Scientist: What kind of surface does this binder cover on its target, the antibiotic biosynthesis monooxygenase family protein from Paracoccaceae?

Colleague: A mixed one, made of short helical stretches and the loops beside them. Part is greasy, and part is strongly charged, with several acids and a few arginines close together. A binder there has to offer both oily side chains and well-placed charges.

Scientist: Here are the sequences. The target chain may be only one domain of the full protein. The binder is an antibody Fv, with H: marking its heavy chain and L: its light chain, and each chain is numbered straight through from its first residue.
Target: MIIRIFRAGIAPDRAAEFETFLRETALPLVRDQDGCLSVHGGVPLEGAETTEFCVVMVWRDEDALRAFAGDDWHQPHILPEEEGLVLTRALHHYRSTDSVLL
Starting binder: VH: QVHLVQSGSELKKPGASVKVSCKASGYNIAYKSTKWVRQAPGQGLEWMGWILAALGRTAYAQGFTGRFVFSLDTSVDTAFLEISSLKTEDTGIYYCATSFMVPEDDNPLNLRRREVWGRGTLVTVSS VL: QSVLTQPPSASGTPGQSVNISCSGSSSIIGNNDVYWYQQLPGTAPKLLIYRDNKRASGVPDRFSGSKSDTSASLAISGLRSEDEADYYCATIDYKRNPMLFGGGTKLTVL

A model of the two together, with the target as the first chain:
Amino acid sequence: MIIRIFRAGIAPDRAAEFETFLRETALPLVRDQDGCLSVHGGVPLEGAETTEFCVVMVWRDEDALRAFAGDDWHQPHILPEEEGLVLTRALHHYRSTDSVLL
Amino acid sequence: QVHLVQSGSELKKPGASVKVSCKASGYNIAYKSTKWVRQAPGQGLEWMGWILAALGRTAYAQGFTGRFVFSLDTSVDTAFLEISSLKTEDTGIYYCATSFMVPEDDNPLNLRRREVWGRGTLVTVSS
Amino acid sequence: QSVLTQPPSASGTPGQSVNISCSGSSSIIGNNDVYWYQQLPGTAPKLLIYRDNKRASGVPDRFSGSKSDTSASLAISGLRSEDEADYYCATIDYKRNPMLFGGGTKLTVL
């Protein structure tokens, strides 16, 4: 399994708009893809030092991830709805070690 | 309600072109993958490929990389399959399809796959 | 030839169970997700099973899927006359982005 973690720094006055975008557009787009095993959106906890949001994805394997992301899979997808909302982006990939569902 | 409405039957001669439409209702076609499947008369199913406009992604199965073109008009939520230089072996039913993860019960985290298919478009290519 | 092999036909009696097999290499079946489709006469395919053993939304629990390294099986229990259809196994080859279908099995309910 491949873990793909997207983080986005969002202007504080645009946080509600970005959360709506995640809920209504980005998460449904990802979860409906073949080979996506799970996707979870995260908003900053109250009192956090950052306005960074996250999207945590689990893909079946590297081939499924590349089918979704294309040949430049190390780069994030940038949707038109993100324009003017996102100040910073970070994207990281990990091979899963073990998974436990409790 | 989500459904896909496909254009009517086509009768063509070899060498002509055809454009099959697939109109989506109940969702924005730009944010969902539209898949295309062919079924020749009396034969099984053949996967042709898919298009997802929001990600700029288009994929064609082997054997469908030349004369077959997927496109969308997002202003009317319609996907298109265009086949050029038609051959008699292109005769068959052409389906469009999409998929959703939908709640199976009252728990919004208990999702199951649902596929929505068009009824198919018969394309007949004969001399 | 299809890289996924299904028997061309199968039969069963109402109330009984049937298994429809799908055979291939470990690189096609063992390494990939297996799907099962039902096609009633004159209709579009309907997804029954995805990712080897998961039932699609609204599919009754008398349909079940299983997989080994070189084969997959669709089990149908409590057969009904409305189960008479063509059944297709399929695998997704994520490397090439296509689904590969088996040749189909015509199920007759006698």

Scientist: How does the starting design sit on that surface, and how far can we trust the picture?

Colleague: The structures are modelled, and every verdict on binding comes from a computation that scores those modelled interfaces; nothing is measured, so real binding remains unknown. In the model, H:Leu55 covers the target's Leu29, Phe68 and His77. H:Lys32 pairs with the target's Asp32, while H:Lys35 and H:Arg113 pair with its Asp34. On the light chain, L:Asp33 forms a salt bridge with the target's Arg60, and L:Tyr94 spreads over Asp34, Gly35, Arg60, Asp63 and Ala64.

Scientist: Take H:Phe100Asp first, in the third heavy-chain loop. The phenylalanine only grazes the target's Asp32. Is the swap likely to strengthen binding?

Colleague: Yes, likely; the prediction improves, and this becomes the best design so far. The contacts don't really say why. The aspartate also only grazes Asp32, another acid. Elsewhere, H:Leu52 and H:Ala54 now rest against the target's Leu29, which may help.

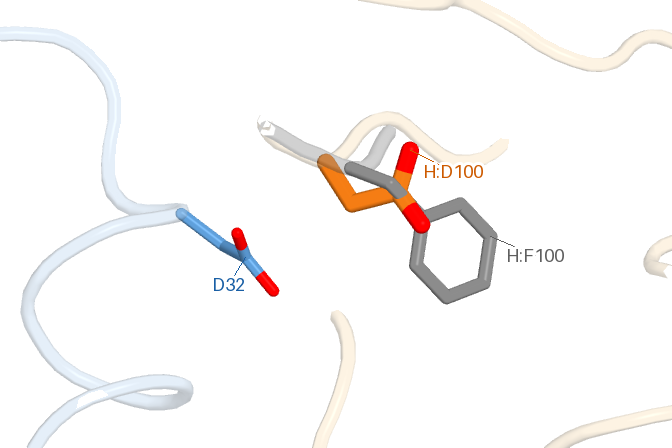
H:Phe100Asp near the target's Asp32, with the old side chain in gray, the new one in orange and the target in blue. Dashes in these pictures mark polar contacts in a single prediction; only those that persist from model to model count as bonds in the text.

Scientist: Next is H:Ser33Lys + H:Leu55Ile + H:Leu111Trp. Ser33, in the first heavy loop, has no steady contact. Leu55, in the second, covers the target's Leu29, Phe68 and His77, and Leu111, in the third, lies against its Arg31. Does this reduce how well the binder holds onto the target?

Colleague: No, the predicted hold becomes firmer, and all three swaps are carried forward. Lys33 lightly touches Gln33 and Asp34, Ile55 keeps Phe68 and His77 but gives up Leu29, and Trp111 stays on Arg31. H:Arg113 also gains contacts with Gln33 and Asp34. A positive charge near Asp34 is a plausible help, but the swaps came together, so none can take the credit.

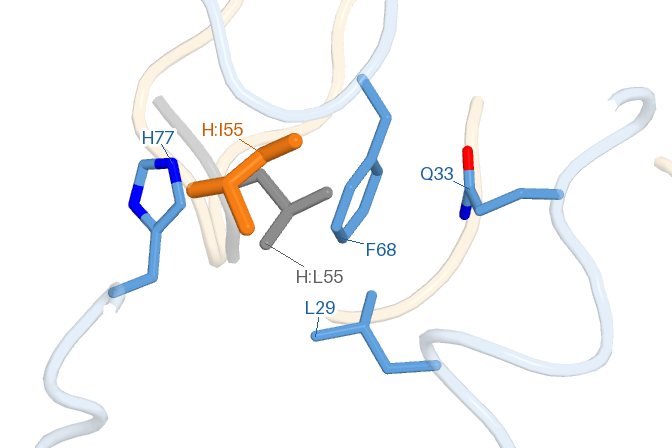
H:Leu55Ile with the target's Leu29, Gln33, Phe68 and His77.

Scientist: Now the light chain: L:Asp33Arg + L:Tyr94Met + L:Asn97Tyr. Asp33, in the first loop, holds the target's Arg60 by a salt bridge. Tyr94, in the third, covers Asp34, Gly35, Asp63, Ala64 and Ala67, and its side chain hydrogen-bonds to the backbone of Asp34. Asn97 has no steady contact. Does the trio hurt binding?

Colleague: Yes, it is predicted to hurt binding badly, so the best design stays as it was. Arg33 only brushes Asp34 and Leu37, Met94 keeps a smaller patch without the hydrogen bond, and Tyr97 finds nothing steady. Trading an acid for a base beside Arg60 probably costs a good charge pairing, though the three swaps can't be separated.

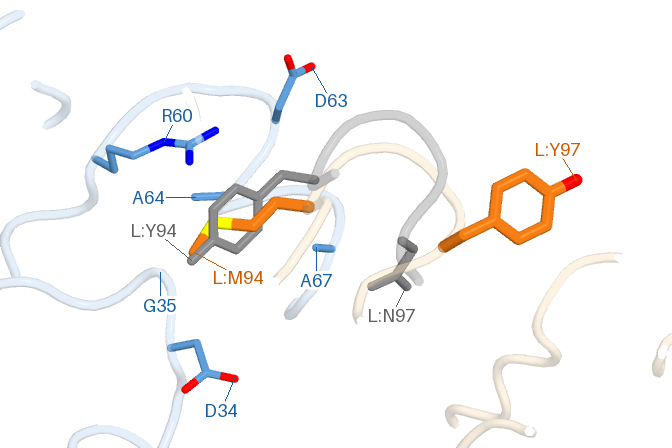
L:Tyr94Met and L:Asn97Tyr, with the target's Asp34, Gly35, Arg60, Asp63, Ala64 and Ala67.

Scientist: What about L:Tyr94Lys by itself, replacing that same broad tyrosine? Is this design a gain or a loss for binding, in your view?

Colleague: Seemingly a loss, by the prediction, and it isn't kept. Lys94 makes a salt bridge with the target's Asp61 and touches Asp63, but the rest of the tyrosine's patch goes, and neighbouring L:Lys95 loses its contact with Asp63. With only one swap, the comparison is clean: one new charge pair probably doesn't repay the lost broad aromatic contact.

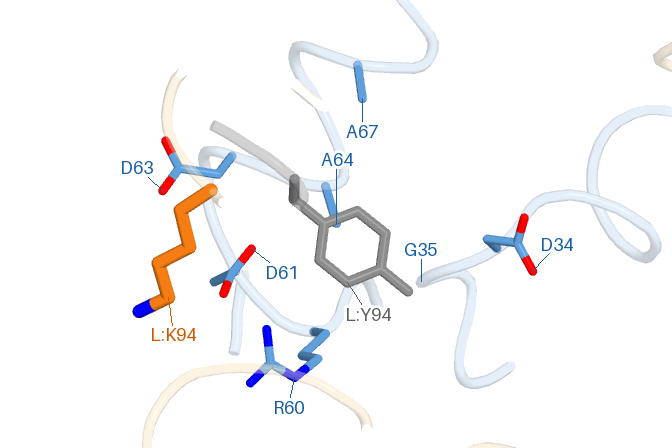
L:Tyr94Lys among the target's Asp34, Gly35, Arg60, Asp61, Asp63, Ala64 and Ala67.

Scientist: Then H:Ile55Leu, which puts the starting residue back in the second heavy loop. The isoleucine covers the target's Phe68 and His77. Does this design bind the target less well than the best so far?

Colleague: No, just as well, as far as the model can tell, so the best design stands. Leu55 regains Leu29 while keeping Phe68 and His77. The two side chains are similar in size and equally greasy, which probably explains the tie.

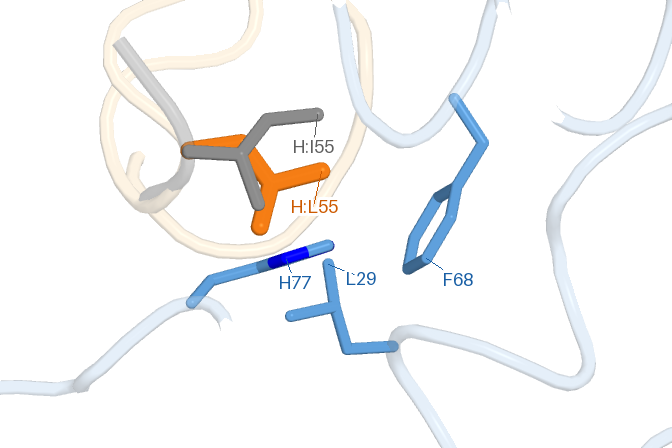
H:Ile55Leu facing the target's Leu29, Phe68 and His77.

Scientist: Consider L:Ile92Met, in the third light loop, where the isoleucine rests on the target's Asp34. Is it likely to strengthen binding?

Colleague: No, it's probably neutral, and the best design doesn't change. Met92 rests on Asp34 too. One uncharged, greasy side chain replaces another, so a predicted tie is unsurprising.

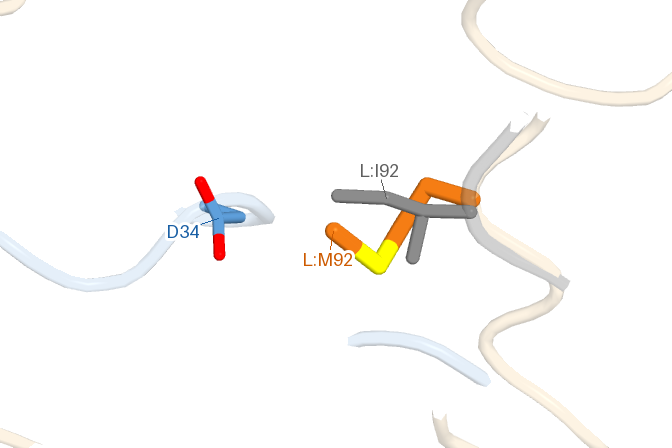
L:Ile92Met against the target's Asp34.

Scientist: How about H:Ile55Gly + L:Asn31Glu? Ile55 still covers the target's Phe68 and His77. Asn31, in the first light loop, reaches Arg60 through its own backbone. Does the pair reduce the hold on the target?

Colleague: Yes, the hold is predicted to weaken, so neither swap is kept. Gly55 has no steady contact, whereas Glu31 keeps the backbone hydrogen bond to Arg60. Glycine has no side chain to cover the greasy patch, which is the likelier cost, though the pairing leaves some doubt.

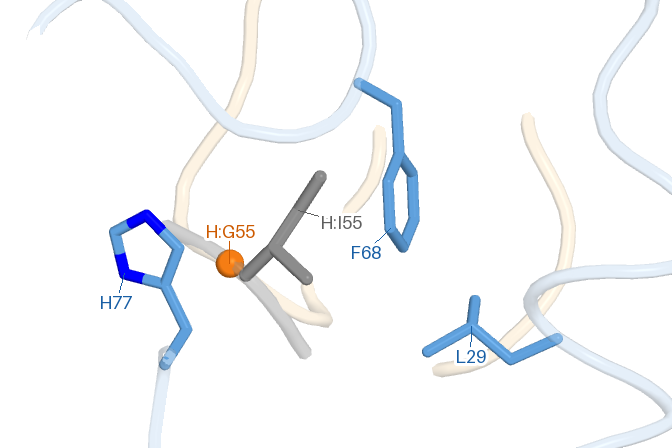
H:Ile55Gly by the target's Leu29, Phe68 and His77.

Scientist: Next, H:Leu52Ile + L:Tyr35Phe. Leu52, in the second heavy loop, rests on the target's Leu29, and Tyr35, in the first light loop, hydrogen-bonds to its Asp34. Does this hurt binding?

Colleague: No, predicted binding is essentially unchanged, and the best design stays put. Ile52 only grazes Leu29, Gln33 and Phe68, and Phe35 grazes Asp34 without the hydrogen bond. Both contacts thin out at no visible cost, and the model doesn't show why.

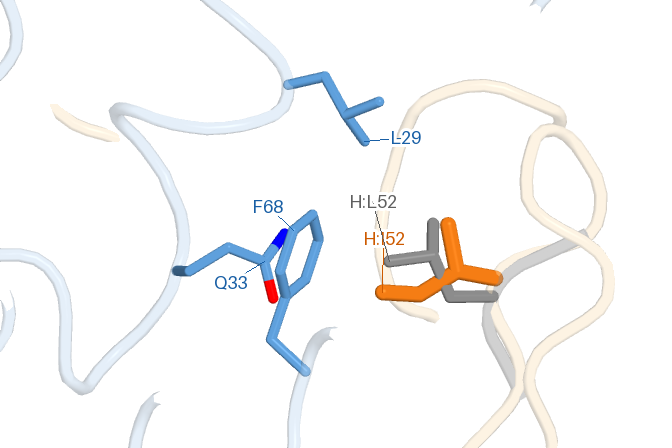
H:Leu52Ile near the target's Leu29, Gln33 and Phe68.

Scientist: Then H:Leu52Phe + L:Asn31Lys + L:Arg51Val. Leu52 lies on the target's Leu29, Asn31 holds Arg60 through its backbone, and Arg51, in the second light loop, lies against Leu37. Gain or loss?

Colleague: Seemingly neither; the prediction is a wash, and nothing is carried forward. Phe52 covers Leu29 and adds Gln33. Lys31 keeps its backbone bond and gains a salt bridge with Asp63. Against that, Val51 loses Leu37, and H:Arg113 loses its contacts with Gln33 and Asp34. Gains and losses may simply cancel.

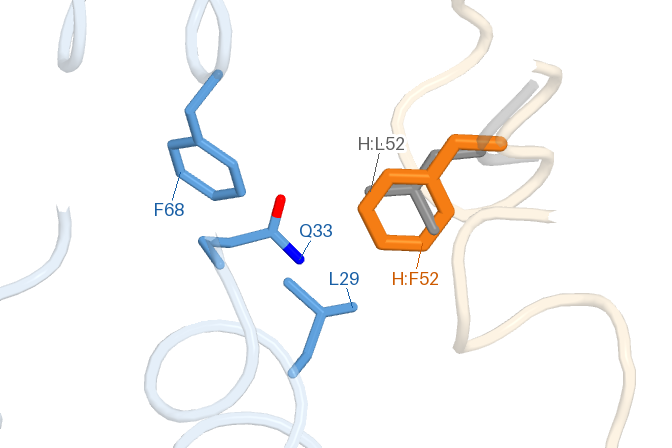
H:Leu52Phe with the target's Leu29, Gln33 and Phe68.

Scientist: Now H:Leu52Glu + H:Ser99Glu + H:Asp100Asn. Leu52 rests on the target's Leu29. In the third heavy loop, Ser99 skims Asp32 and Asp34, and Asp100 sits against Asp32. Does this design bind less well than the best so far?

Colleague: Yes, far less well by the prediction, and the best design is unchanged. The model can't place this variant on the target with any confidence, so there are no new contacts to interpret. A charged glutamate suits greasy Leu29 poorly, which may contribute, but the three swaps can't be told apart.

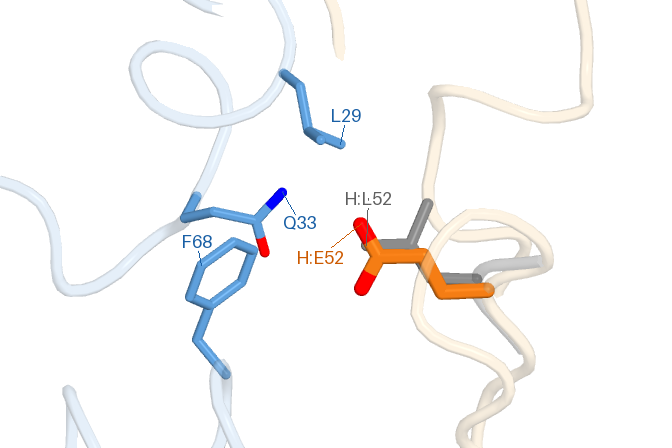
H:Leu52Glu, laid onto the earlier design's pose, with the target's Leu29, Gln33 and Phe68.

Scientist: What of H:Tyr31Asn + H:Ile55Phe? Tyr31, in the first heavy loop, covers the target's Thr25 and hydrogen-bonds to Glu81. Ile55 covers Phe68 and His77. Is the pair likely to strengthen binding?

Colleague: No, it probably weakens it, so the best design stays. Phe55 actually touches more, adding Leu29 and Leu79, while Asn31 merely skims Thr25 and Leu29 and loses Glu81. H:Arg57 and H:Asp100 also lose contacts, with Gly70 and Asp32. The smaller, polar asparagine probably covers Thr25 poorly, but Phe55 can't be cleared of blame.

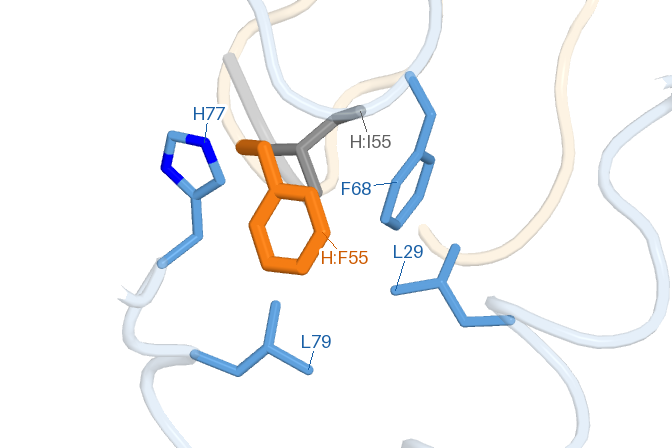
H:Ile55Phe among the target's Leu29, Phe68, His77 and Leu79.

Scientist: Take H:Asp100Phe + L:Pro98Thr. The first restores the starting phenylalanine where the aspartate now sits against the target's Asp32. Pro98, in the third light loop, touches nothing steadily. Does this reduce the binder's hold?

Colleague: No, the predicted hold becomes firmer, and both swaps go into the new best design. Phe100 rests on Asp32, and Thr98 still has no steady contact. Next to it, though, L:Asn97 now hydrogen-bonds to the backbone of Ala67, and H:Arg57 reaches Phe68. Those contacts may help. Aspartate at H:100 did well earlier, but in a different background, so this pair doesn't settle which residue is better there.

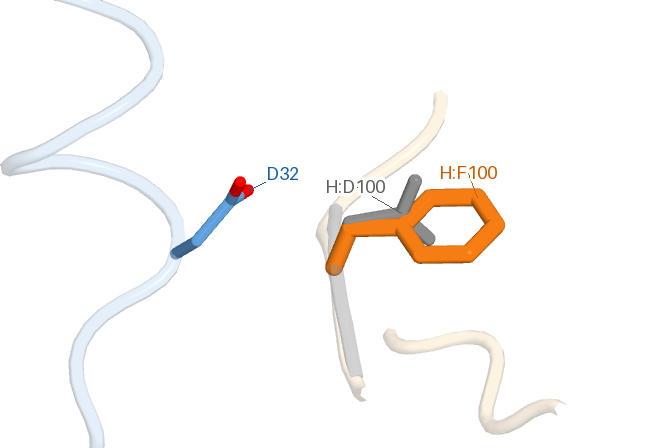
H:Asp100Phe against the target's Asp32.

Scientist: Next, H:Arg113Ile + L:Ile92Arg + L:Tyr94Ile. Arg113, in the third heavy loop, pairs with the target's Asp34 and hydrogen-bonds to the backbone of Asp32. Ile92 rests on Asp34. Tyr94 has its broad patch, now with a hydrogen bond to the backbone of Gly35. Does the trio hurt binding?

Colleague: Yes, the predicted damage is large, and the best design is kept as it was. Ile113 touches nothing steadily, Arg92 ends up near Arg60, a like charge, and Ile94 keeps only Asp63. H:Lys35 also loses its salt bridge with Asp34. Losing positive charge beside Asp34 while adding it beside Arg60 looks unfavourable, but no single swap can be blamed.

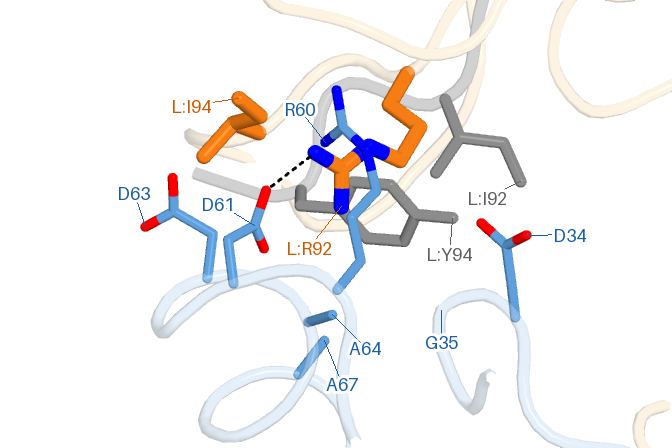
L:Tyr94Ile and L:Ile92Arg, with the target's Asp34, Gly35, Arg60, Asp61, Asp63, Ala64 and Ala67.

Scientist: Then H:Tyr31Leu + H:Trp111Phe + L:Ile92Leu. Tyr31 covers the target's Thr25 and bonds to Glu81, Trp111 lies on Arg31, and Ile92 on Asp34. Would you call that a gain or a loss?

Colleague: Seemingly neither in the prediction, so the best design stands. Leu31 keeps Thr25 but drops Glu81, Phe111 stays on Arg31, and Leu92 stays on Asp34. Each replacement is still a sizeable greasy side chain, which probably preserves most of the cover.

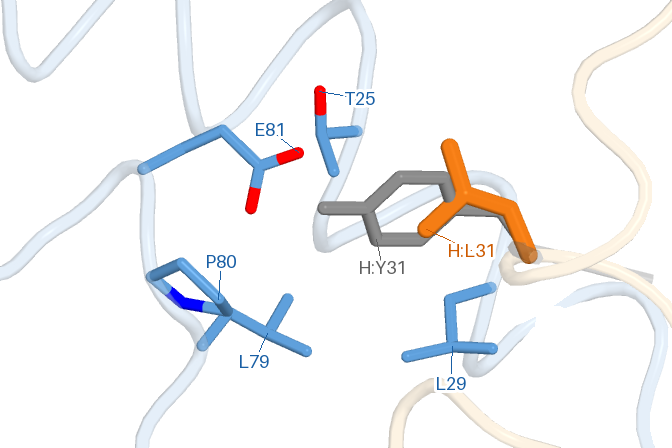
H:Tyr31Leu near the target's Thr25, Leu29, Leu79, Pro80 and Glu81.

Scientist: Now L:Asn31Asp alone, at the position that holds the target's Arg60 through its backbone. Does this design bind less well than the best so far?

Colleague: No, just as well in the model, and the best design doesn't move. Asp31 makes the same backbone hydrogen bond. That contact doesn't use the side chain, so the swap probably has little to disturb.

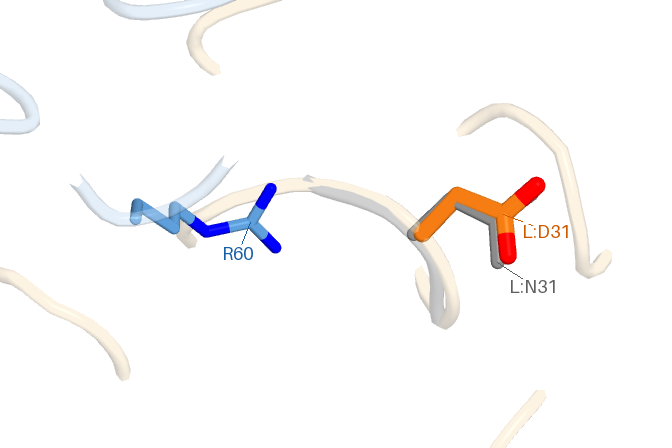
L:Asn31Asp beside the target's Arg60.

Scientist: What about L:Asn97Val? In the current best, the asparagine rests on the target's Ala67 and its side chain hydrogen-bonds to that residue's backbone. Is valine likely to strengthen binding?

Colleague: No, probably neutral, so the asparagine stays. Val97 still rests on Ala67 but can't make the side-chain hydrogen bond. Greasy contact with the alanine may make up for it.

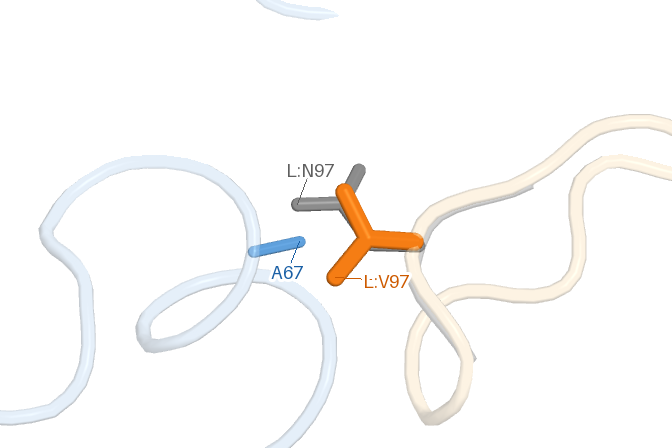
L:Asn97Val at the target's Ala67.

Scientist: And H:Pro108Glu + L:Asn31Asp? Pro108, in the third heavy loop, has no steady contact, and Asn31 has its backbone bond to the target's Arg60. Does the pair reduce the hold?

Colleague: No, the predicted hold is unaffected, and the best design remains. Glu108 touches nothing steadily either, and Asp31 keeps the backbone bond. With the interface hardly altered, a tie is what one would expect.

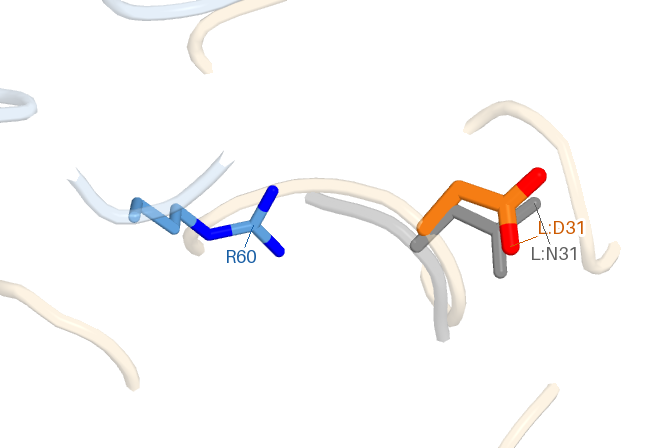
L:Asn31Asp and the target's Arg60.

Scientist: Consider H:Tyr31Phe + L:Asn32Trp + L:Lys95Gln. Tyr31 covers the target's Thr25 and bonds to Glu81. Asn32, in the first light loop, skims Arg60, and Lys95, in the third, lies against Asp63. Does this hurt binding?

Colleague: No, predicted binding is essentially unchanged, and none of the three is adopted. Phe31 rests on Thr25 and Glu81 without the hydrogen bond, Trp32 reaches Asp63, and Gln95 hydrogen-bonds to Asp63. Phenylalanine keeps the tyrosine's aromatic bulk, so most of that cover probably survives.

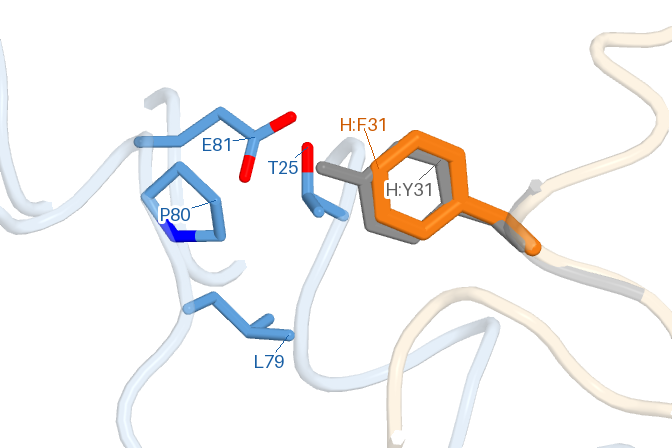
H:Tyr31Phe by the target's Thr25, Leu79, Pro80 and Glu81.

Scientist: Which design comes out best overall?

Colleague: The one that took up H:Asp100Phe + L:Pro98Thr. Compared with the start it carries H:Ser33Lys, H:Leu55Ile, H:Leu111Trp and L:Pro98Thr, with H:Phe100 back in place. It is predicted to bind far better than the starting design.
Final binder: VH: QVHLVQSGSELKKPGASVKVSCKASGYNIAYKKTKWVRQAPGQGLEWMGWILAAIGRTAYAQGFTGRFVFSLDTSVDTAFLEISSLKTEDTGIYYCATSFMVPEDDNPLNWRRREVWGRGTLVTVSS VL: QSVLTQPPSASGTPGQSVNISCSGSSSIIGNNDVYWYQQLPGTAPKLLIYRDNKRASGVPDRFSGSKSDTSASLAISGLRSEDEADYYCATIDYKRNTMLFGGGTKLTVL

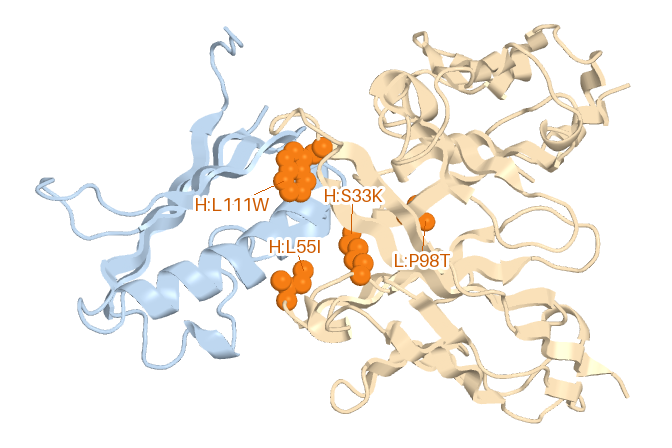
The whole final complex, with the target in pale blue, the binder in pale orange and the side chains that differ from the start as orange spheres.

Scientist: So what does this target want from a binder?

Colleague: The predictions favor a broad aromatic at L:94, spread over the target's Asp34 to Ala64 surface. Tyrosine is the clearest case, since lysine alone weakens the design; methionine and isoleucine appear only in losing groups. At H:55, over Phe68 and His77, they favor a mid-sized greasy residue. Leucine and isoleucine tie, while glycine and phenylalanine each sit in a weaker pair.

Scientist: And the charges?

Colleague: Match them. Positive side chains at H:32, H:35 and H:113 face the target's Asp32 and Asp34, and an acid at L:33 faces Arg60. The support is partial: H:113 and L:33 were changed only within groups, and H:32 and H:35 not at all. Avoid arginine at L:92 or L:33, near Arg60, and glutamate at H:52, near Leu29, though each of those warnings also comes from a group.

Scientist: Where is there freedom?

Colleague: L:92 accepts methionine, and apparently leucine. H:31 seems to need size more than its hydroxyl, since leucine and phenylalanine hold level in mixed designs while asparagine falls in a losing pair. H:52 tolerates other greasy residues, and H:111 seems content with tryptophan or phenylalanine on Arg31. L:31 works through its backbone, so its side chain matters little, and L:97 can be asparagine or valine. H:100 stays open, because aspartate and phenylalanine each arrived with a predicted gain.